A binder for the SKP1-like protein from Citrus faces a problem of mixed chemistry. The site spreads hydrophobic side chains across several helices and loops, with charged and polar groups lying among them. Covering the oily patches frees them from water, but any polar group buried along the way needs a new partner.

The target sequence was: MATTSTVKLRSSDNEVFEVEKQVMIQSGTIRNMIEDDAADGEIPVQISSRNLAKIVEWCKCMQHRDRNNNNNDNNKEEEEEEEEEWEKKFDEEVSEDKDLHFGLLLAANYLEIPALLDRLCQLAADIVKGKTPEEIRRTFNIKKDFTPEEEKAVMDEHGWALHD

The starting design, a helical minibinder of 90 residues, was: SEEKELIKEIIRLAGDLIYAVRSSLSSDGGKKSPKPDPKSAKNLAKKLLKKIMEAQGIKDEKIREEAGPQVDRLVDLFLLRLEIKKKKKK

Folding the sequences together gives this model.
């Protein structure tokens, strides 16, 4: 296994993650850098080490699933059960921690990982499904509307009537 | 109507995404957070909006089309809120 087969991602809090290129090409952003020969050094990303660790784990899990689907290997049943359990735990952890959920949404969008972004949006949709407006507000701790000062500042800067 | 109020809260949730992420990044080691790209933030908020409206059974295409500009305005207000909080209170 050659060292040129990996990329190094530097989190916003300066933790370095060395990950196989094959795993990270799921990110459109990282894939483009690899294709442009711009991935030789550490790649700084505006993502916390906590969120980046989760993204790397997810990408590894998905890459392994793709390999299993293509190989038709009868001896992979145990690995498939572990992947399903990991995915369930991932979904539960994200659904229970709104800061993690929103952080991963932004990170997946920043890195251009469409499958992860879609899953994270679907999880949010699942959480609010069938809920009333009051229930949604409580679930996500939607805070008080803008202050009159904030609203006036927007009106002064944009110079237009408020759109209802 | 109940549907209109639900749509307002969904739009609000999509906009709060940017504010919550900004606050989270600020607490992740005290690092200076970069300004969010407004276009990227609006696109993400609209993607979230679409998924949530689908899950709630909101299929009226006119309502879905009208929600996008409302999300754009809310994202602008959240980004302005971040700038105002950087200034000293009066």
């Amino acid at each position: 296994m050659a060292t040129t087969s990996t990329v190094k991602l530097r989190s916003s809090d300066n933790e370095v993650f060395e990950v196989e290129k094959q795993v990270m090409i799921q990110s459109g952003t990282i894939r483009n850098m690899i294709e442009d020969d711009a991935a030789d050094g550490e790649i700084p990303v505006q993502i916390s080490s906590r969120n980046l660790a989760k993204i790397v784990e997810w990408c590894k899990c998905m890459q392994h699933r793709d390999r299993n689907n293509n190989n038709n290997d009868n001896n992979k049943e145990e690995e498939e059960e572990e992947e399903e359990e990991w995915e369930k735990k991932f979904d539960e952890e994200v659904s229970e921690d709104k800061d993690l959920h929103f952080g991963l949404l932004l990170a997946a969008n920043y890195l251009e990982i469409p499958a992860l972004l879609d899953r994270l949006c679907q999880l949010a949709a699942d959480i609010v499904k069938g809920k009333t407006p009051e229930e949604i507000r409580r679930t996500f701790n939607i805070k008080k509307d803008f202050t009159p000062e904030e609203e006036k500042a927007v009106m002064d800067e944009h110079g237009w009537a408020l759109h209802d | 109507s109940e549907e209109k109020e639900l749509i307002k809260e969904i739009i609000r949730l999509a906009g709060d995404l940017i504010y919550a992420v900004r606050s989270s990044l600020s607490s992740d080691g005290g690092k200076k957070s970069p300004k969010p790209d407004p276009k990227s933030a609006k696109n993400l908020a609209k993607k979230l909006l679409k998924k949530i409206m689908e899950a709630q059974g909101i299929k009226d295409e006119k309502i879905r089309e009208e929600a996008g500009p409302q999300v754009d305005r809310l994202v602008d207000l959240f980004l302005l809120r971040l700038e105002i909080k950087k200034k000293k209170k009066k």

Every structure and binding outcome described here was predicted by computer, and none was measured. A script chose the changes, making each candidate from the current lead, the best design up to that point. Residues numbered above 90 belong to the target, and lower numbers belong to the binder unless marked as the target's.

The first candidate combined L13S, K31Q and A55F. Leu13, in helix 1, lay against the target's Phe102 and Phe140, Ala55 in helix 2 met Ala125, and the loop residue Lys31 had no regular partner. Predicted affinity fell sharply, and the binder could no longer be placed reliably on the target. Serine may have left the aromatic patch uncovered, or phenylalanine may have been too large for the space beside Ala125, but the effects could not be separated.

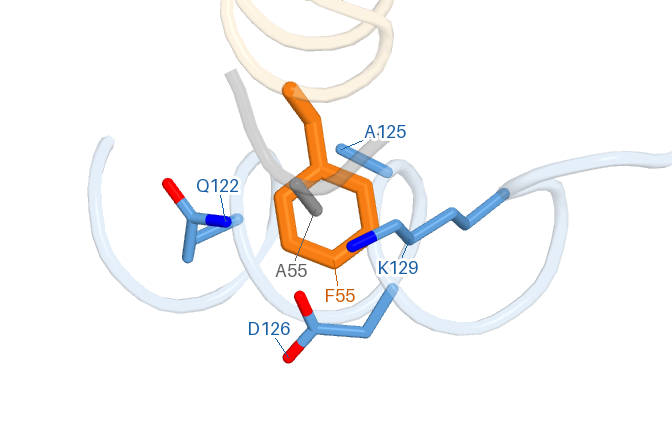
A55F near the target's Ala125 and Lys129, with the old side chain in gray, the new one in orange and target residues in blue. Only one of the repeated predictions is pictured each time, with dashes for its possible hydrogen bonds; some don't hold up in repeat predictions, and the text doesn't count them.

Next came E9W, K51M and Q56M. Glu9 in helix 1 formed a salt bridge with the target's Arg137, while in helix 2 Lys51 paired with Asp118 and Gln56 hydrogen-bonded to the backbone of Val128 and Gly130. This candidate was predicted to bind far worse, again with no trustworthy arrangement of the complex. All the changes replaced polar partners with largely hydrophobic groups, which probably removed interactions that held the helices in register.

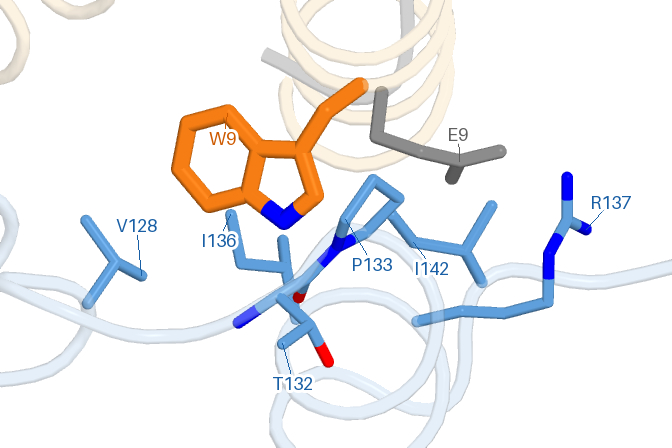
E9W, laid onto the earlier design's pose, among the target's Pro133, Ile136 and Arg137.

V21A trimmed a helix 1 valine that touched the target's Phe102 and Leu106. Predicted affinity hardly moved, and the starting design remained the current lead. Alanine still reached Leu106 but lost Phe102, suggesting that valine's contact with that ring was worth little.

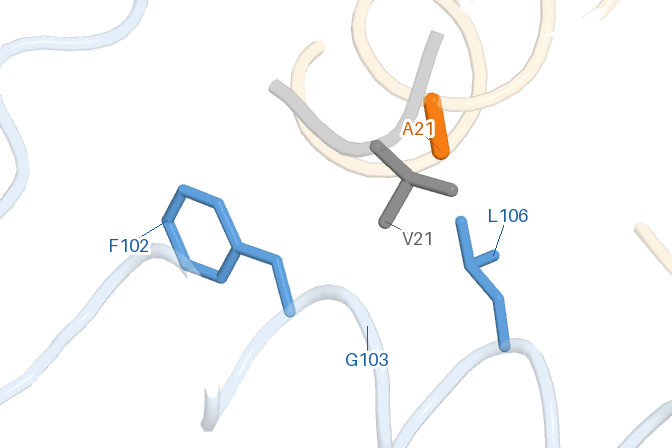
V21A beside the target's Phe102, Gly103 and Leu106.

In helix 3, Q70P replaced a glutamine with no lasting contact, and F78Q replaced a ring resting on the target's Phe146. Predicted affinity rose, making this the current lead. Pro70 met Trp160, and Gln78 stayed against Phe146. The binder also shifted, bringing Leu13 to Ile136, Leu17 to Phe140 and Asp16 into a salt bridge with Arg137, while Arg12 gave up some loop contacts. The benefit may have come from this reseating as much as from either new side chain.

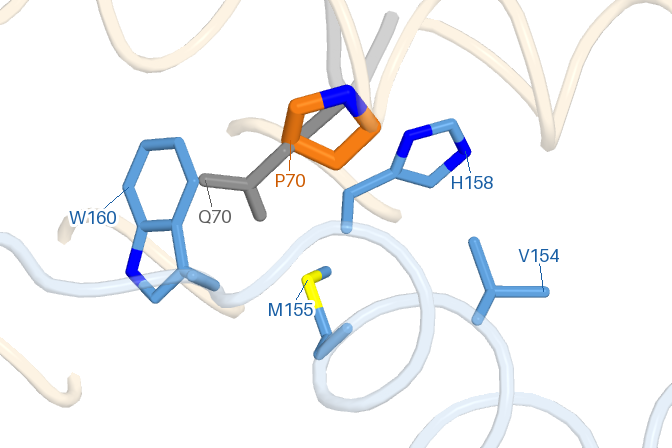
Q70P near the target's His158 and Trp160, with the old binder laid onto the new pose.

The same helix then received P70K, R73K and L77I. Pro70 had been touching the target's Trp160, Arg73 had met Val154 and paired with Glu157, and Leu77 had leaned on Phe146. The candidate was predicted to bind better, and all three changes were kept. Lys70 had no stable contact, Lys73 took over at Trp160, and Ile77 only grazed Val154 and His158. As the binder moved again, Tyr19 reached Phe146, Arg81 paired with Glu151 and Lys85 hydrogen-bonded to the backbone of Asp145. These indirect gains offered a likelier explanation than the sparse contacts of the changed residues.

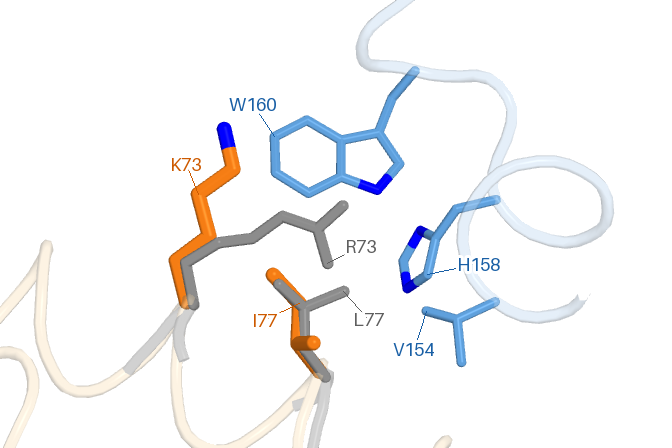
L77I and R73K with the target's Val154, His158 and Trp160, the old binder superimposed on the new pose.

V21I added one carbon to the valine facing the target's Phe102 and Leu106. Predicted affinity rose, and this candidate became the current lead. Isoleucine had the same partners, so no new contact accounted for the gain. It plausibly filled the existing hydrophobic space more completely.

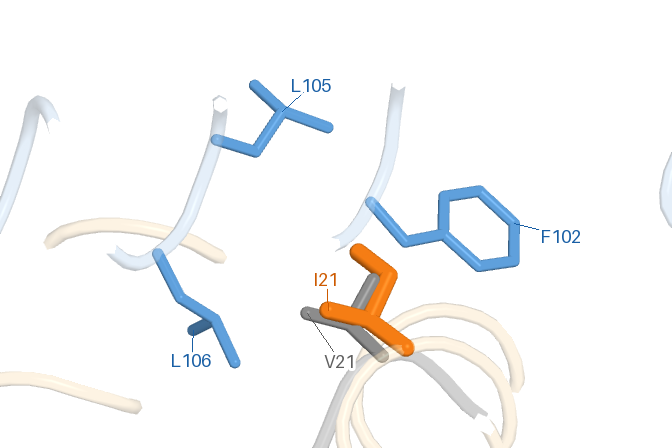
V21I beside the target's Phe102, Leu105 and Leu106.

R12K, A20D and S24M all lay in helix 1. Arg12 touched the target's Leu162 and sat near the similarly charged Arg137, while Ala20 and Ser24 both met Phe102. The combination was predicted to bind worse and was dropped. Lys12 lay near the positive charges of both Arg137 and Lys144, Asp20 made only glancing contact around Phe102 and Ile142, and Met24 rested on Asp99 and Phe102. Charge repulsion or looser packing could have contributed, though no single change could be blamed.

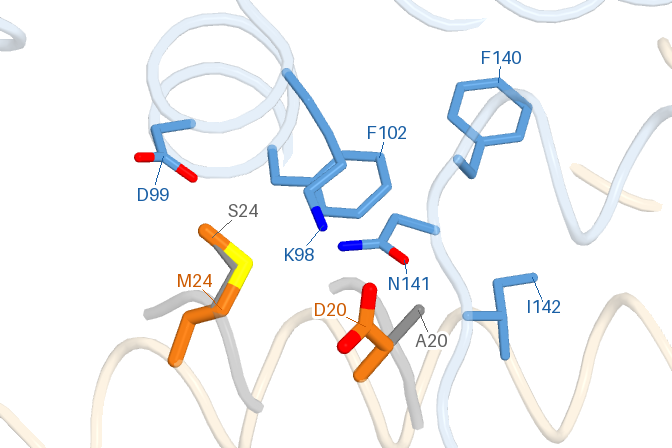
S24M and A20D near the target's Asp99, Phe102, Phe140 and Ile142.

D28R reversed the charge of a loop residue that just brushed the target's Ser48. Predicted binding was about the same, and the change was not kept. Arg28 found no consistent partner, as might be expected of a position facing mostly water.

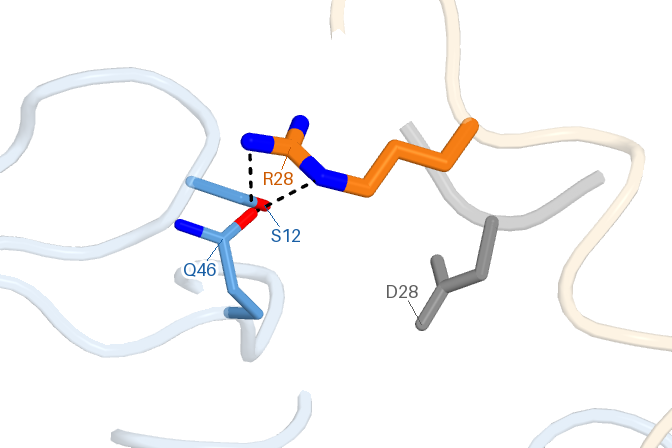
D28R near the target's Ser12 and Gln46, with the old binder laid onto the new pose.

The next candidate exchanged hydrophobic residues through L6I, L17I and I52F. In helix 1, Leu6 touched the target's Pro133 and Leu17 touched Phe140 and Ile142, while Ile52 in helix 2 met Val128. With these changes predicted affinity rose, and they passed into the current lead. Ile6 covered Pro133 and Ile136, Ile17 spanned Phe102 and Phe140, and Phe52 spread over Ala124, Ala125 and Val128. Glu2 and Glu5 also settled against Pro133. A closer fit of shapes seemed the likely reason, with the credit belonging to the set as a whole.

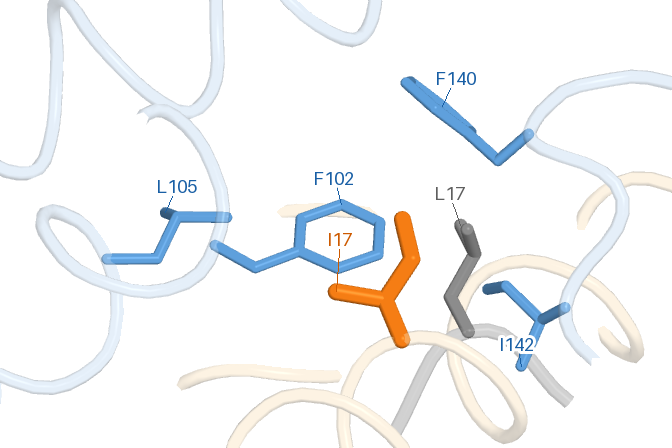
L17I among the target's Phe102, Leu105, Phe140 and Ile142.

R12K was then paired with S40Q. By now Arg12 hydrogen-bonded to the backbone of the target's Arg137, and Ser40, in helix 2, hydrogen-bonded to Asn109. Predicted affinity fell steeply. Lys12 lost the hydrogen bond and sat near the positive charge of Arg137, while Gln40 bonded to Asn109 through backbone instead. Glu2, Glu5 and Ile6 all left Pro133, suggesting that one or both changes had unseated the start of helix 1.

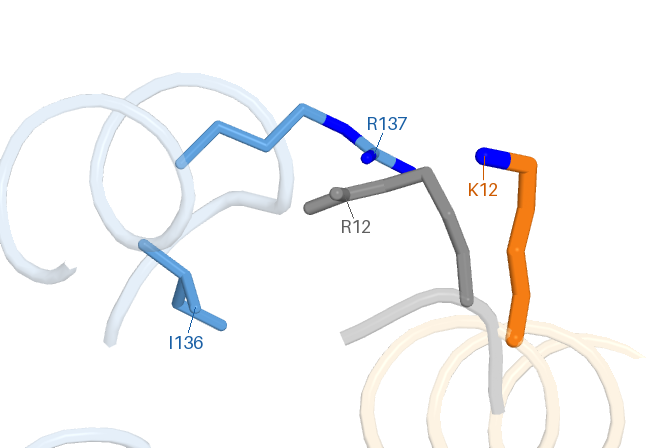
R12K beside the target's Ile136 and Arg137.

Another candidate carried D16G, K32M and P34L. Asp16 in helix 1 lay against the target's Ile142 and formed a salt bridge with Lys144. In the loop, Lys32 skimmed the target's Gln46 and Pro34 had no steady partner. The result was predicted to bind worse. In a shifted complex, Leu34 reached the target's Gln46, Leu106 and Tyr110, and Met32 brushed the target's Ser12. Gly16, however, lost the salt bridge and scarcely met Ile142, and Ile17 left Phe140. The new loop contacts apparently did not make up for the losses along helix 1.

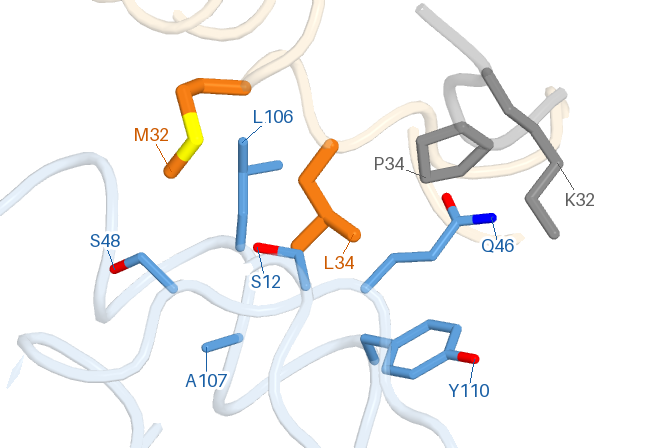
P34L and K32M near the target's Ser12, Gln46, Leu106 and Tyr110, the old binder overlaid on the new pose.

A20D, L25N and D28E followed. Ala20 touched the target's Phe102 and Ile142, Leu25 touched Leu106, and Asp28 lightly met the target's Gln46. Predicted affinity was essentially unchanged, so the current lead stood. Asp20 kept alanine's neighbors and added a salt bridge with Lys98, whereas Asn25 lost Leu106 and Glu28 had no lasting contact. A gain may have offset a loss, or these positions may simply have been tolerant.

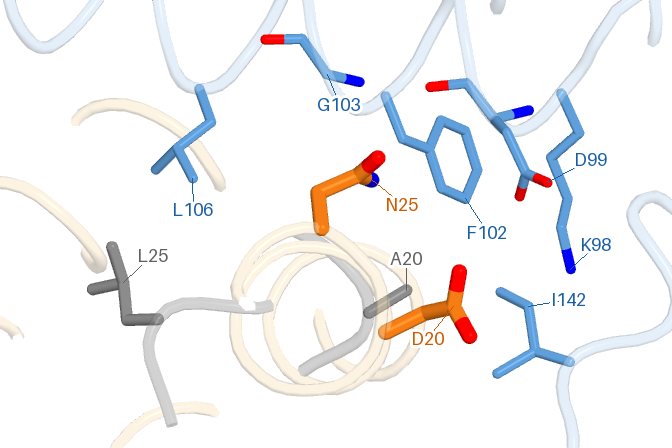
A20D and L25N with the target's Lys98, Phe102, Leu106 and Ile142.

S40Q was also made alone, lengthening the residue that hydrogen-bonded to the target's Asn109. This candidate was predicted to bind much worse. The bond to Asn109 again ran through backbone, the binder shifted, and Glu2, Glu5 and Ile6 lost Pro133. S40Q was therefore enough for a large predicted loss without R12K. Glutamine was probably too long for the spacing that serine allowed, and in a stiff helical binder such a mismatch can displace distant contacts.

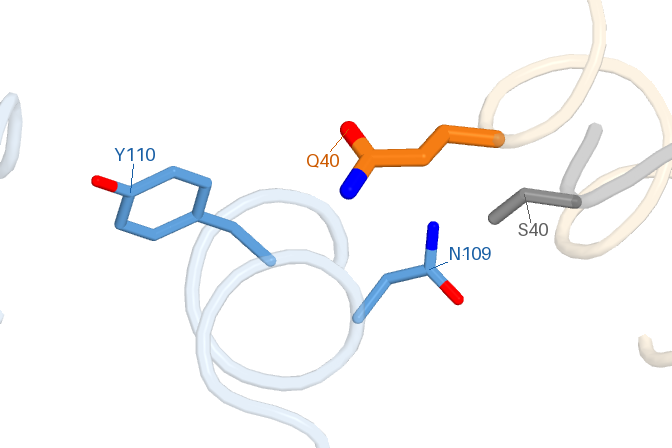
S40Q beside the target's Asn109 and Tyr110.

Q78E put a negative charge on a helix 3 residue that only just reached the target's Lys144. Predicted affinity held level, and the change was not carried forward. Glu78 did form a salt bridge with Lys144, but Arg81 stopped resting on that lysine. Exposed ion pairs often yield little because water already stabilizes both charges, which may have been the case here.

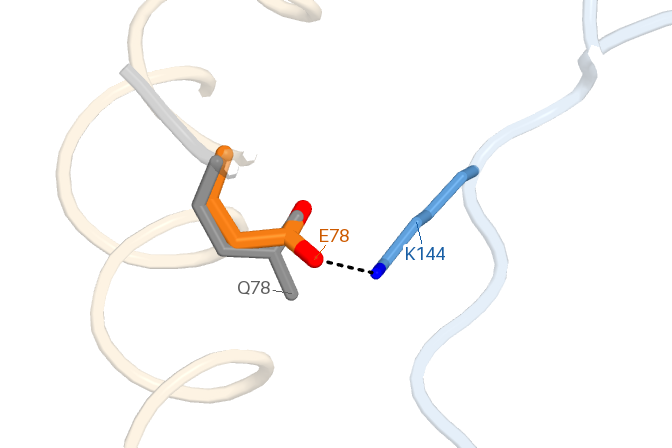
Q78E beside the target's Lys144.

R22Q, K51P and F52L came together. Arg22 in helix 1 had no regular contact. In helix 2, Lys51 paired with the target's Asp118, lay along Cys121 and hydrogen-bonded to Gln122, while Phe52 covered Ala124, Ala125 and Val128. Predicted affinity fell a long way. Gln22 brushed Leu106, Pro51 stayed in contact but lost lysine's polar bonds, and Leu52 kept only Ala125. The start of helix 1 also left Pro133. Proline lacks the backbone hydrogen that a helix needs, so distortion may have compounded the lost contacts.

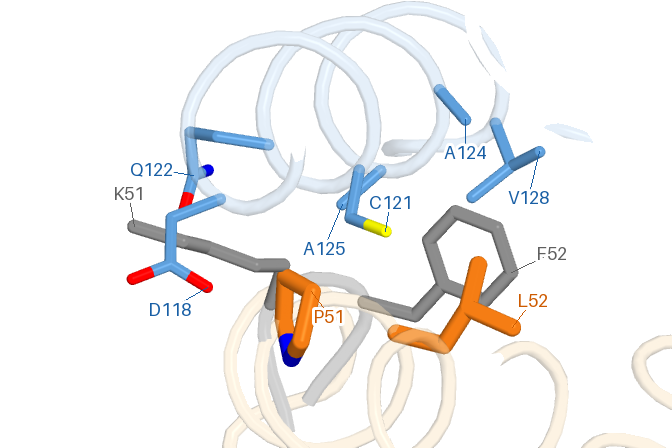
K51P and F52L along the target's Asp118, Cys121, Gln122, Ala125 and Val128.

I17L, Q56W and Q78I placed one change in each helix. Ile17 touched the target's Phe102 and Phe140, Gln56 hydrogen-bonded to the backbone of Val128, and Gln78 grazed Lys144. The candidate was predicted to bind far worse than the current lead. Leu17 kept the same partners, Ile78 met Phe146, and Trp56 traded the hydrogen bond for contact with Ile136. The binder moved, with helix 1 leaving Pro133 for Met155, Trp160 and Leu162. Since earlier leads had carried Leu17 and a hydrophobic residue at 78, the bulky tryptophan was the likeliest cause, though it was never tested alone.

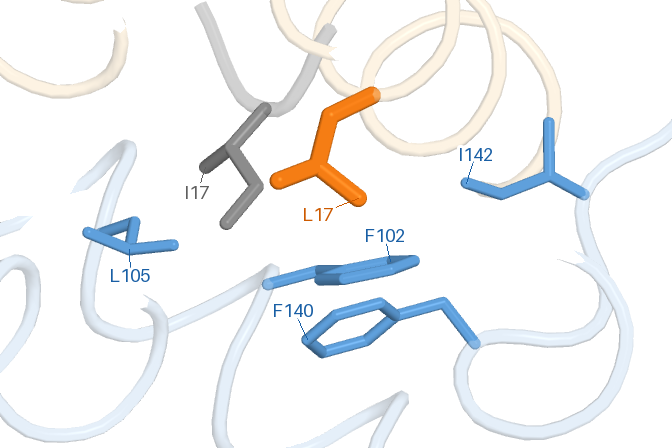
I17L among the target's Phe102, Leu105, Phe140 and Ile142.

D16G by itself removed the side chain that lay on the target's Ile142 and paired with Lys144. Predicted affinity fell. Gly16 hardly reached Ile142, and Ile17 again lost Phe140, so this loss did not require the loop changes that had accompanied it before. Both the missing contacts and glycine's tendency to loosen helices could have been responsible.

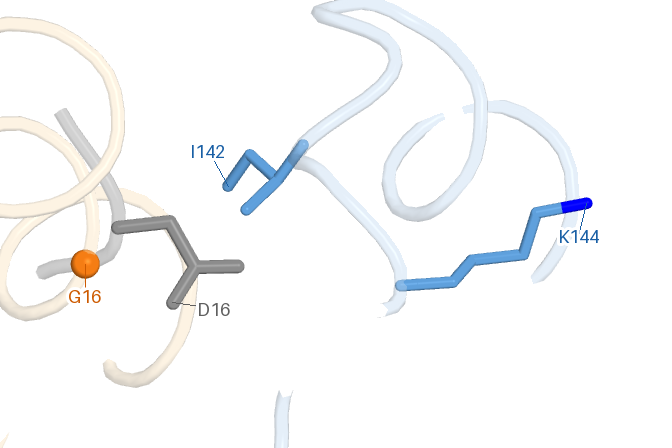
D16G beside the target's Ile142 and Lys144.

The best design overall was the candidate that introduced L6I, L17I and I52F, which also inherited V21I, Q70K (by way of proline), R73K, L77I and F78Q. It was predicted to bind far better than the starting design, and its interface was modelled with confidence.

Its sequence was: SEEKEIIKEIIRLAGDIIYAIRSSLSSDGGKKSPKPDPKSAKNLAKKLLKKFMEAQGIKDEKIREEAGPKVDKLVDIQLLRLEIKKKKKK

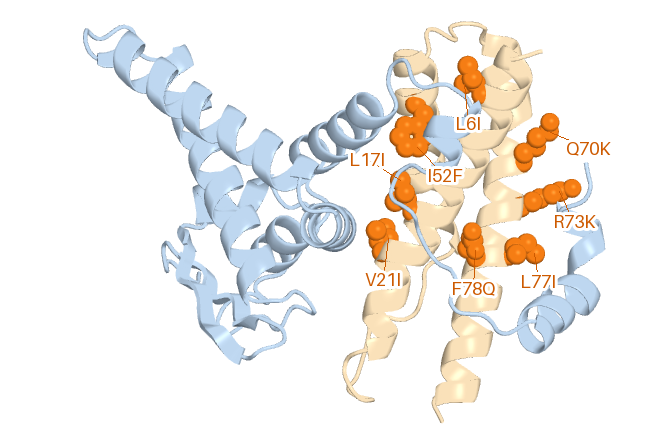
The whole final complex, with the target in pale blue, the binder in pale orange and the side chains that differ from the start as orange spheres.

Taken together, the predictions favored a hydrophobic stripe along the binder's helix 1, with Ile6 and Ile10 at the target's Pro133 and Ile136 patch, and Leu13, Ile17 and Ile21 across the surface formed by Phe140, Phe102 and Leu106. Isoleucine at 21 was the only gain traced to a single change. On helix 2, they favored Leu44 and Leu48 against Leu117 and Cys121, with a broad ring at 52 over Ala124, Ala125 and Val128. Matched polar groups bordered this core: a small serine at 40 for Asn109, Asp16 for Lys144, Glu9 for Arg137, Lys51 for Asp118 and Gln56 for the backbone of Val128. Single changes supported the first two, while the evidence for the others came from combinations. Helix 3 accepted more variety and ended with Ile77, Arg81 and Lys85 engaging the target between Lys144 and Leu162.

The predictions argued against glutamine at 40 and glycine at 16 and, less certainly, against serine at 13, lysine at 12, proline at 51 and large aromatic residues at 55 or 56. New charges at 28 or 78 brought no clear predicted benefit. They favored keeping the start of helix 1 seated on the target's Pro133, a contact that disappeared in every large fall in predicted affinity for which the binder could still be placed.